The target was a probable glycine cleavage system H protein: MGEVPDDLRYTAEHEWVREEGEEVTIGITDFAQNALTEVVWVELPEIGSNVEEMEAFASVESVKSVSEIYAPVAGSVSNINQSLEESPEKINEDPYGSGWICKITVHGGLNPDILLDAASYSALIED

The starting design was a 94-residue minibinder: PTLMEKVRRLIELFYNGEVPLEEALERARELMRELSRINKEMAGKGSSEESRRERRKIKVMLINLMVHTKLRMKEEGIPIDQEASAEERRKRNQ

The binder's third helix lay across several target loops, where the nonpolar Ala12, Met54 and Ile114 sat among acidic residues, and reached a target helix bearing Ser120, Ala123 and Leu124. All complexes here were modelled, and all outcomes were predicted rather than measured. Each design mutated the best binder so far, called the reference, and was compared with it.

The first design, p.Arg53Gln with p.Arg56Met and p.Val67Leu, was likely a large setback. Both binder arginines had hydrogen-bonded to the backbone of the target's Met54 loop, while binder Val67 had rested against target Ser120 and Leu124. The mutant could not be placed reliably, and no single mutation could be blamed.

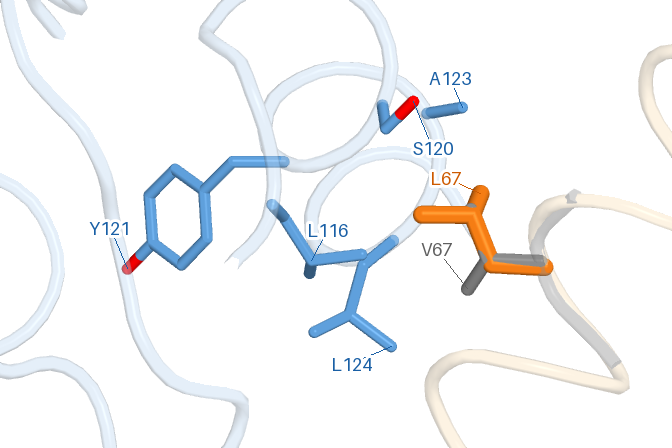
Binder p.Val67Leu, overlaid on the reference pose, with the old side chain gray, the new one orange, and target Leu116, Ser120, Tyr121, Ala123 and Leu124 blue. The close-ups each come from a single predicted structure, whose polar contacts are dashed; some don't hold up in repeat predictions, and the text doesn't count them.

Think of p.Asn64Trp as a steep predicted downgrade to binding. The asparagine, on helix 3, had hydrogen-bonded to the backbone of target Asp113 and Leu115. No dependable pose emerged, perhaps because a bulky indole could not reproduce the small amide's bonding geometry.

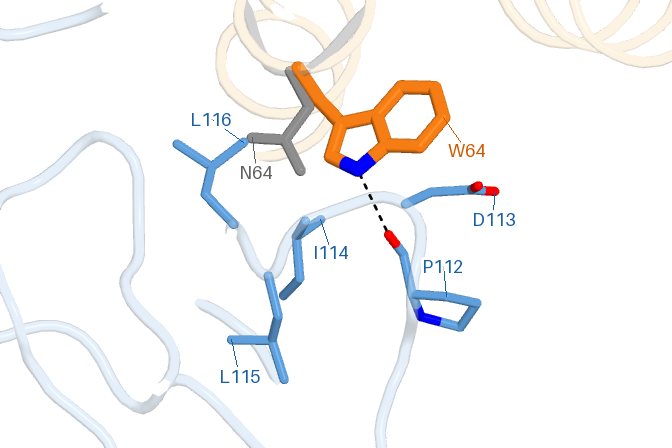
Binder p.Asn64Trp beside target Pro112 through Leu116.

In this binder, p.Arg56Gln with p.Val60Ala sharply reduced predicted binding. Binder Arg56 had lain against target Met54 and Tyr70, and binder Val60 against target Ala12, Met54 and Ile114. Shortening both plausibly left this nonpolar patch poorly covered, although the new pose was uncertain.

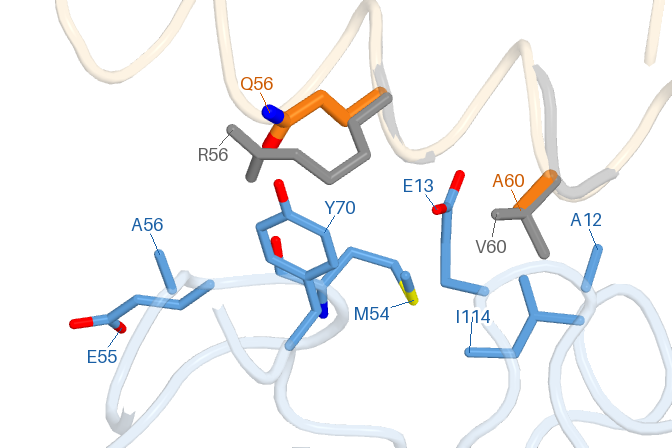
Binder p.Arg56Gln and p.Val60Ala, overlaid near target Ala12, Met54, Tyr70 and Ile114.

Applied together, p.Arg56Asn, p.Met61Leu and p.Leu71Phe yielded a binder predicted to be much looser. Binder Met61 had touched target Asp113, and binder Leu71 had met target Ser120 and Ala123. Losing the arginine was again a suspect, but with no trustworthy pose and other mutations present, the cause stayed open.

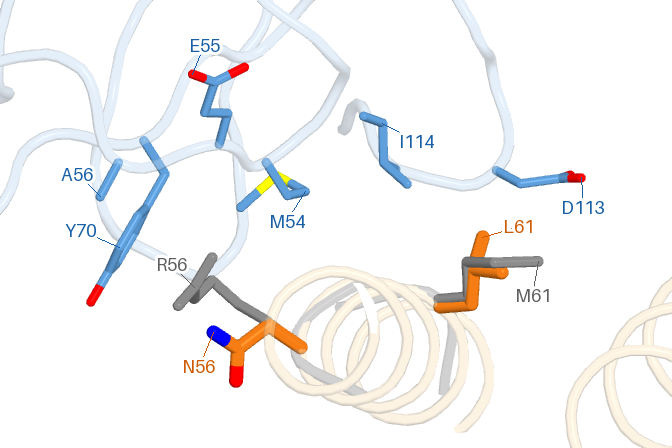
Binder p.Arg56Asn and p.Met61Leu, overlaid near target Met54, Tyr70 and Asp113.

The short version for p.Lys57His: likely much worse binding. This helix 3 lysine had formed a salt bridge with target Glu53 and leaned on target Met54. Histidine, shorter and mostly uncharged, may have served neither role, though its own contacts could not be established.

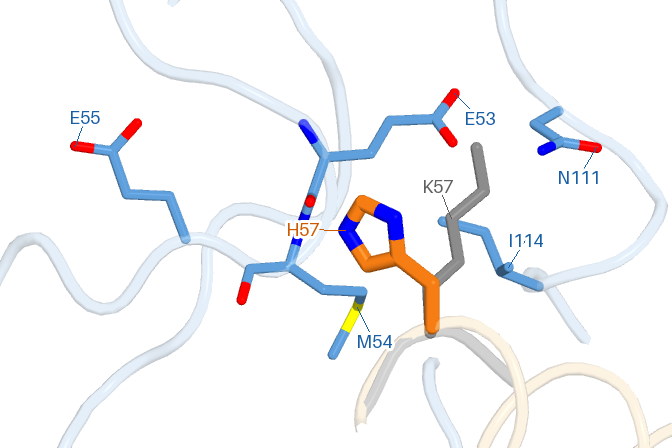
Binder p.Lys57His, overlaid near target Glu53, Met54 and Ile114.

The pair p.Lys57Gln and p.Val60Leu was likely a major setback. Glutamine lacked the charge for the bridge to target Glu53, and leucine may have crowded the valine's place among target Ala12, Met54 and Ile114. The modelled complex was too uncertain to check either idea.

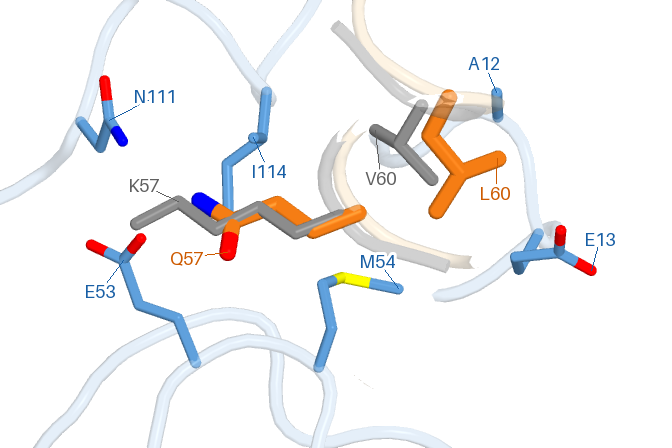
Binder p.Lys57Gln and p.Val60Leu, overlaid near target Ala12, Glu53, Met54 and Ile114.

Think of p.Asn64Asp as a severe downgrade in computed binding. It gave no reliable pose despite keeping nearly the same shape. Aspartate cannot donate hydrogen bonds to backbone carbonyls as an amide can, and its charge may also have been unwelcome beside target Asp113.

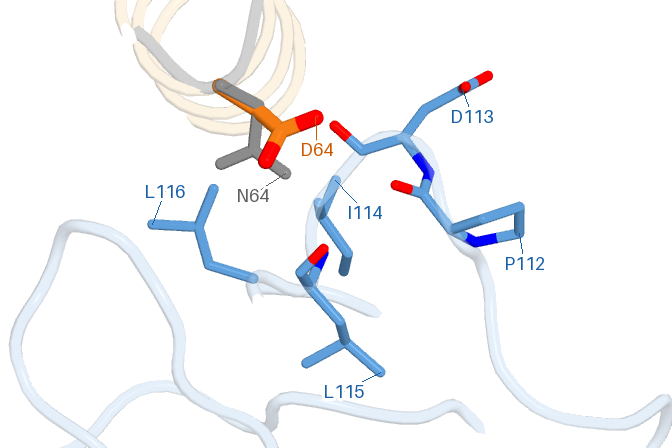
Binder p.Asn64Asp, overlaid near target Pro112 through Leu116.

In this binder, p.Ile11Tyr reduced predicted binding. The isoleucine had reached from helix 1 to target Asp113. A large aromatic ring may have fitted poorly there, but its placement was unresolved. The starting design remained the reference.

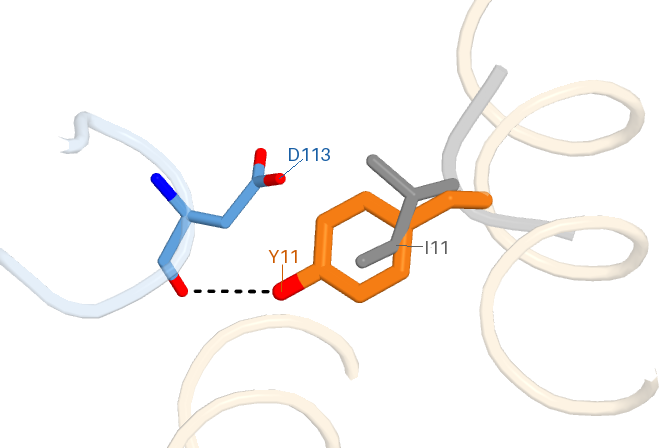
Binder p.Ile11Tyr beside target Asp113.

Applied together, p.Ile11Arg, p.Lys57Leu and p.Ser85Asn yielded a binder predicted to be much tighter, which became the reference. Binder Arg11 kept the contact with target Asp113 and added a salt bridge to it. Binder Leu57 gave up the bridge to target Glu53 but stayed against target Met54, a natural partner for an aliphatic side chain. Binder Asn85, on helix 4, made no steady contact, and binder Asn64 lost its packing against target Ile114. The new charge pair and the nonpolar match were both plausible contributors, but this design did not separate them.

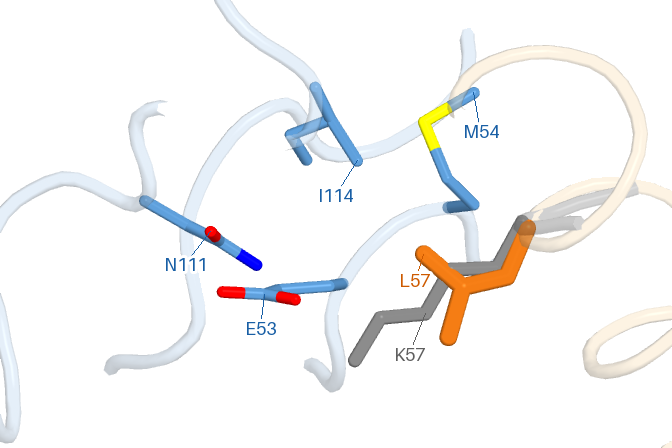
Binder p.Lys57Leu beside target Glu53, Met54, Asn111 and Ile114.

The short version for p.Thr69Ile: likely better binding, and it was carried forward. Neither side chain at this helix 3 position steadily touched the target. On helix 4, however, binder Asn85 gained a hydrogen bond to target Asp127, binder Arg89 settled against that aspartate, and binder Glu88 brought a like charge near it. The isoleucine may have acted indirectly, by altering how helix 4 sat.

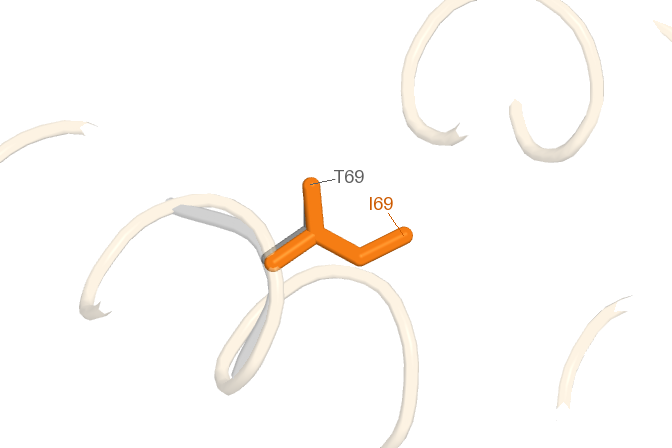
Binder p.Thr69Ile, with no target residue close enough to draw.

On its own, p.Arg53Gln was likely a large setback. Glutamine kept the hydrogen bond to the backbone of target Glu53 and the contact with target Glu55, but no longer reached target Glu52 or Met54. Binder Asn85, Glu88 and Arg89 also lost touch with target Asp127. Arginine's length and positive charge probably suited this acidic loop in ways the hydrogen bond alone could not replace.

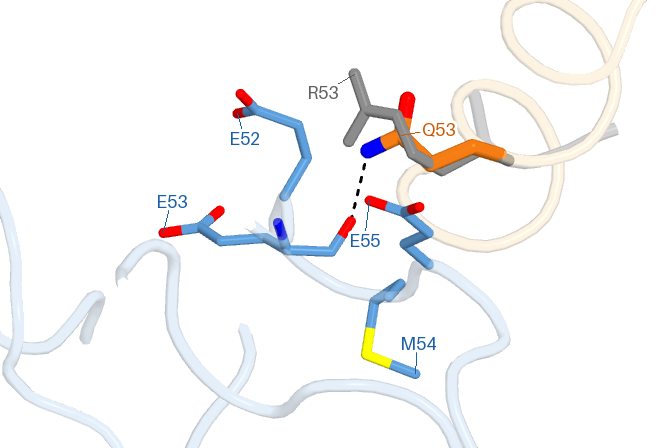
Binder p.Arg53Gln beside target Glu52, Glu53, Met54 and Glu55.

Think of p.Glu88Met as a predicted downgrade to binding. Removing a negative charge near target Asp127 should in principle relieve repulsion, yet methionine found no steady partner. Binder Asn85 and Arg89 lost their contacts with that aspartate, and binder Arg92 came away from target Leu124.

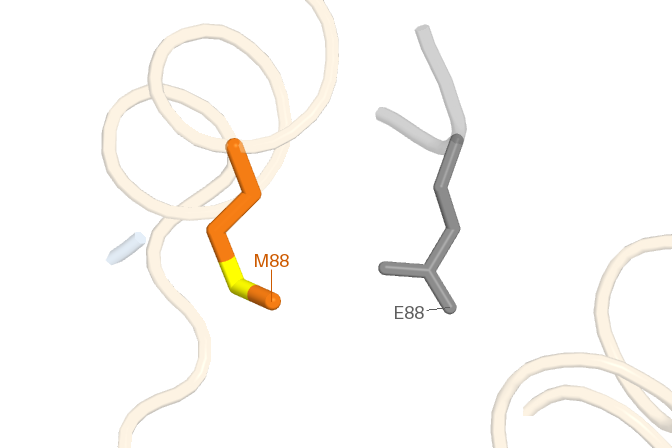
Binder p.Glu88Met, with the reference overlaid on the new pose and no target residue near enough to draw.

In the same reference, p.Glu88Leu lowered expected binding. Leucine made no lasting target contact, and the same neighbouring interactions disappeared. The agreement between these nonpolar replacements suggested that glutamate helped position helix 4 despite its charge, and it stayed in the reference.

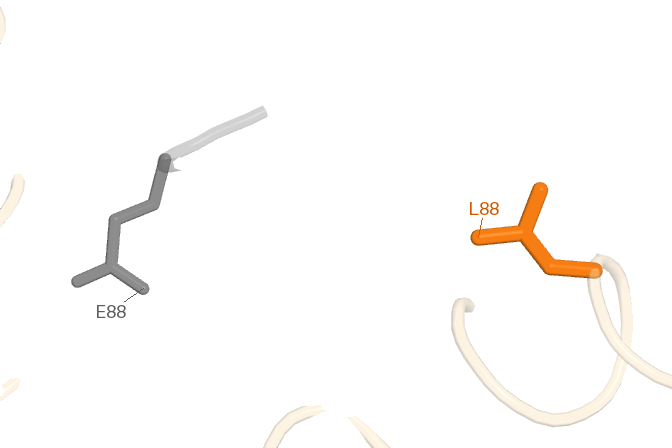
Binder p.Glu88Leu, with the reference overlaid on the new pose and no target residue in drawing range.

Applied to this binder, p.Glu26Lys and p.Gln82Glu yielded a tighter predicted binder and a new reference. These positions, on helices 2 and 4, had no steady target contact before or after. Binder Arg92 lost its packing against target Leu124, so the contacts did not explain the gain.

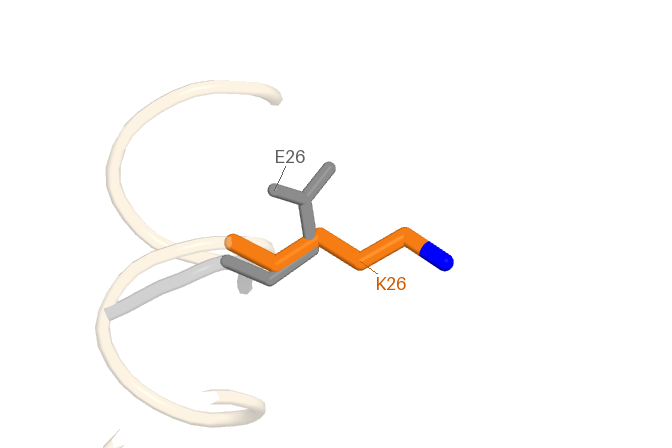
Binder p.Glu26Lys, with no target residue close enough to show.

The short version for p.Leu57Glu with p.Lys59Arg and p.Ile63Leu: likely far worse binding. Binder Leu57 had covered target Met54, binder Lys59 had formed a salt bridge with target Glu13, and binder Ile63 had fitted against target Ala12 and Leu124. Glutamate beside an acidic loop was a plausible liability, but the pose was uncertain and the conservative mutations could not be cleared.

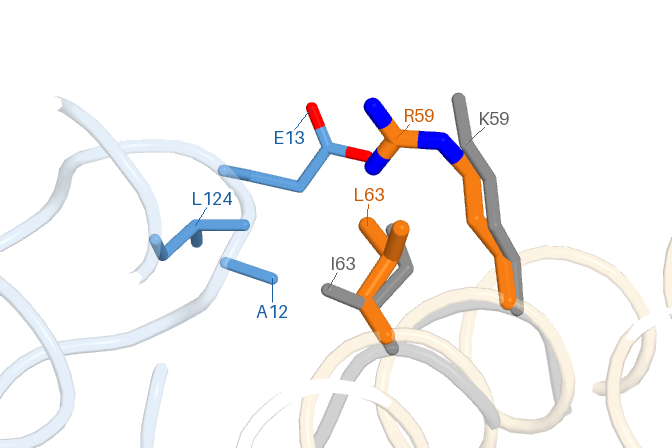
Binder p.Lys59Arg and p.Ile63Leu, overlaid near target Ala12, Glu13 and Leu124.

The design with p.Arg56Lys and p.Asn64Glu was likely a severe setback. In the reference, binder Arg56 bonded to the backbone of target Met54 and lay against target Tyr70, while binder Asn64 bonded to the backbone of target Pro112, Asp113 and Leu115. Lysine kept the charge without the flat guanidinium group, and glutamate offered no side-chain donor. Either might explain why no convincing pose emerged.

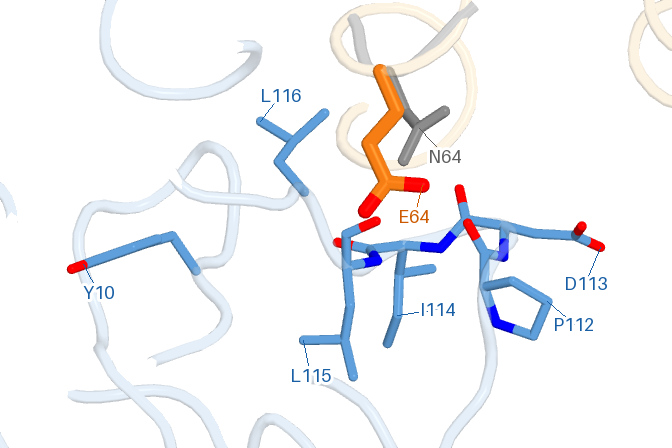
Binder p.Asn64Glu, overlaid near target Tyr10 and Pro112 through Leu116.

Think of p.Arg11Ile with p.Glu75Ala as roughly neutral for predicted binding, and the reference stood. Binder Ile11 still touched target Asp113 without the salt bridge, and binder position 75, on helix 3, made no steady contact either way. Binder Arg89 gained a salt bridge to target Asp127, while binder Asn64 lost its bond to target Pro112. The bridge from binder Arg11 therefore seemed dispensable here, although compensation was possible.

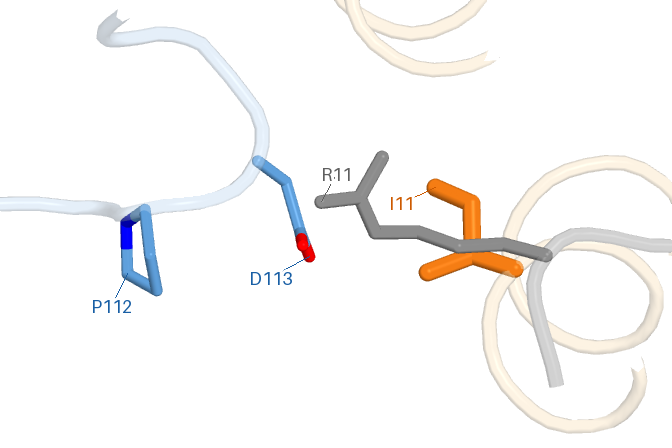
Binder p.Arg11Ile beside target Pro112 and Asp113.

The best design overall carried p.Ile11Arg, p.Glu26Lys, p.Lys57Leu, p.Thr69Ile, p.Gln82Glu and p.Ser85Asn. It had a confidently modelled interface and was predicted to bind far better than the start.

Its sequence was: PTLMEKVRRLRELFYNGEVPLEEALKRARELMRELSRINKEMAGKGSSEESRRERRLIKVMLINLMVHIKLRMKEEGIPIDEEANAEERRKRNQ

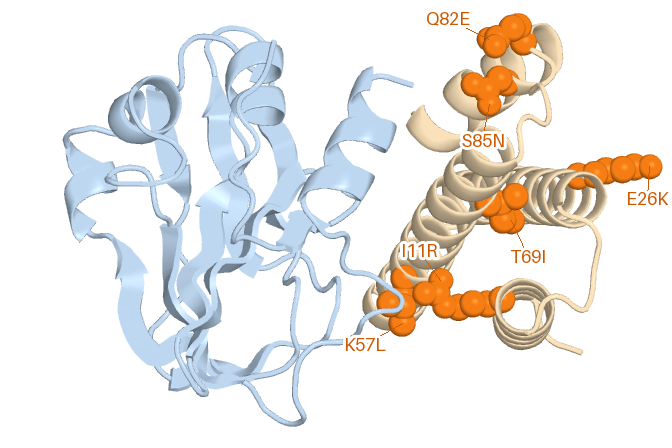
The whole final complex, with the target pale blue, the binder pale orange and side chains that differ from the start as orange spheres.

The predictions favored an interface carried by binder helix 3, with long, positive arginines at 53 and 56 against the target's Met54 loop and a small, neutral amide at 64 for the backbone around target Asp113. Single mutations supported binder Arg53 and Asn64, whereas binder Arg56 was only ever changed alongside other residues. The favored binder also laid aliphatic Leu57, Val60, Ile63, Val67 and Leu71 along the surface running from target Met54 past Ala12 to Ala123 and Leu124. Around that strip, binder Lys59 paired with target Glu13, binder His68 bonded to target Ser120, and binder Lys70, Asn85 and Arg92 gave target Asp127 positive or hydrogen-bonding partners.

Within the binder, the predictions argued against glutamine at 53, tryptophan or aspartate at 64, histidine at 57, tyrosine at 11 and, less directly, replacing Arg56 or resizing Val60. They also favored keeping binder Glu88 over methionine or leucine, even though its charge looked misplaced beside target Asp127.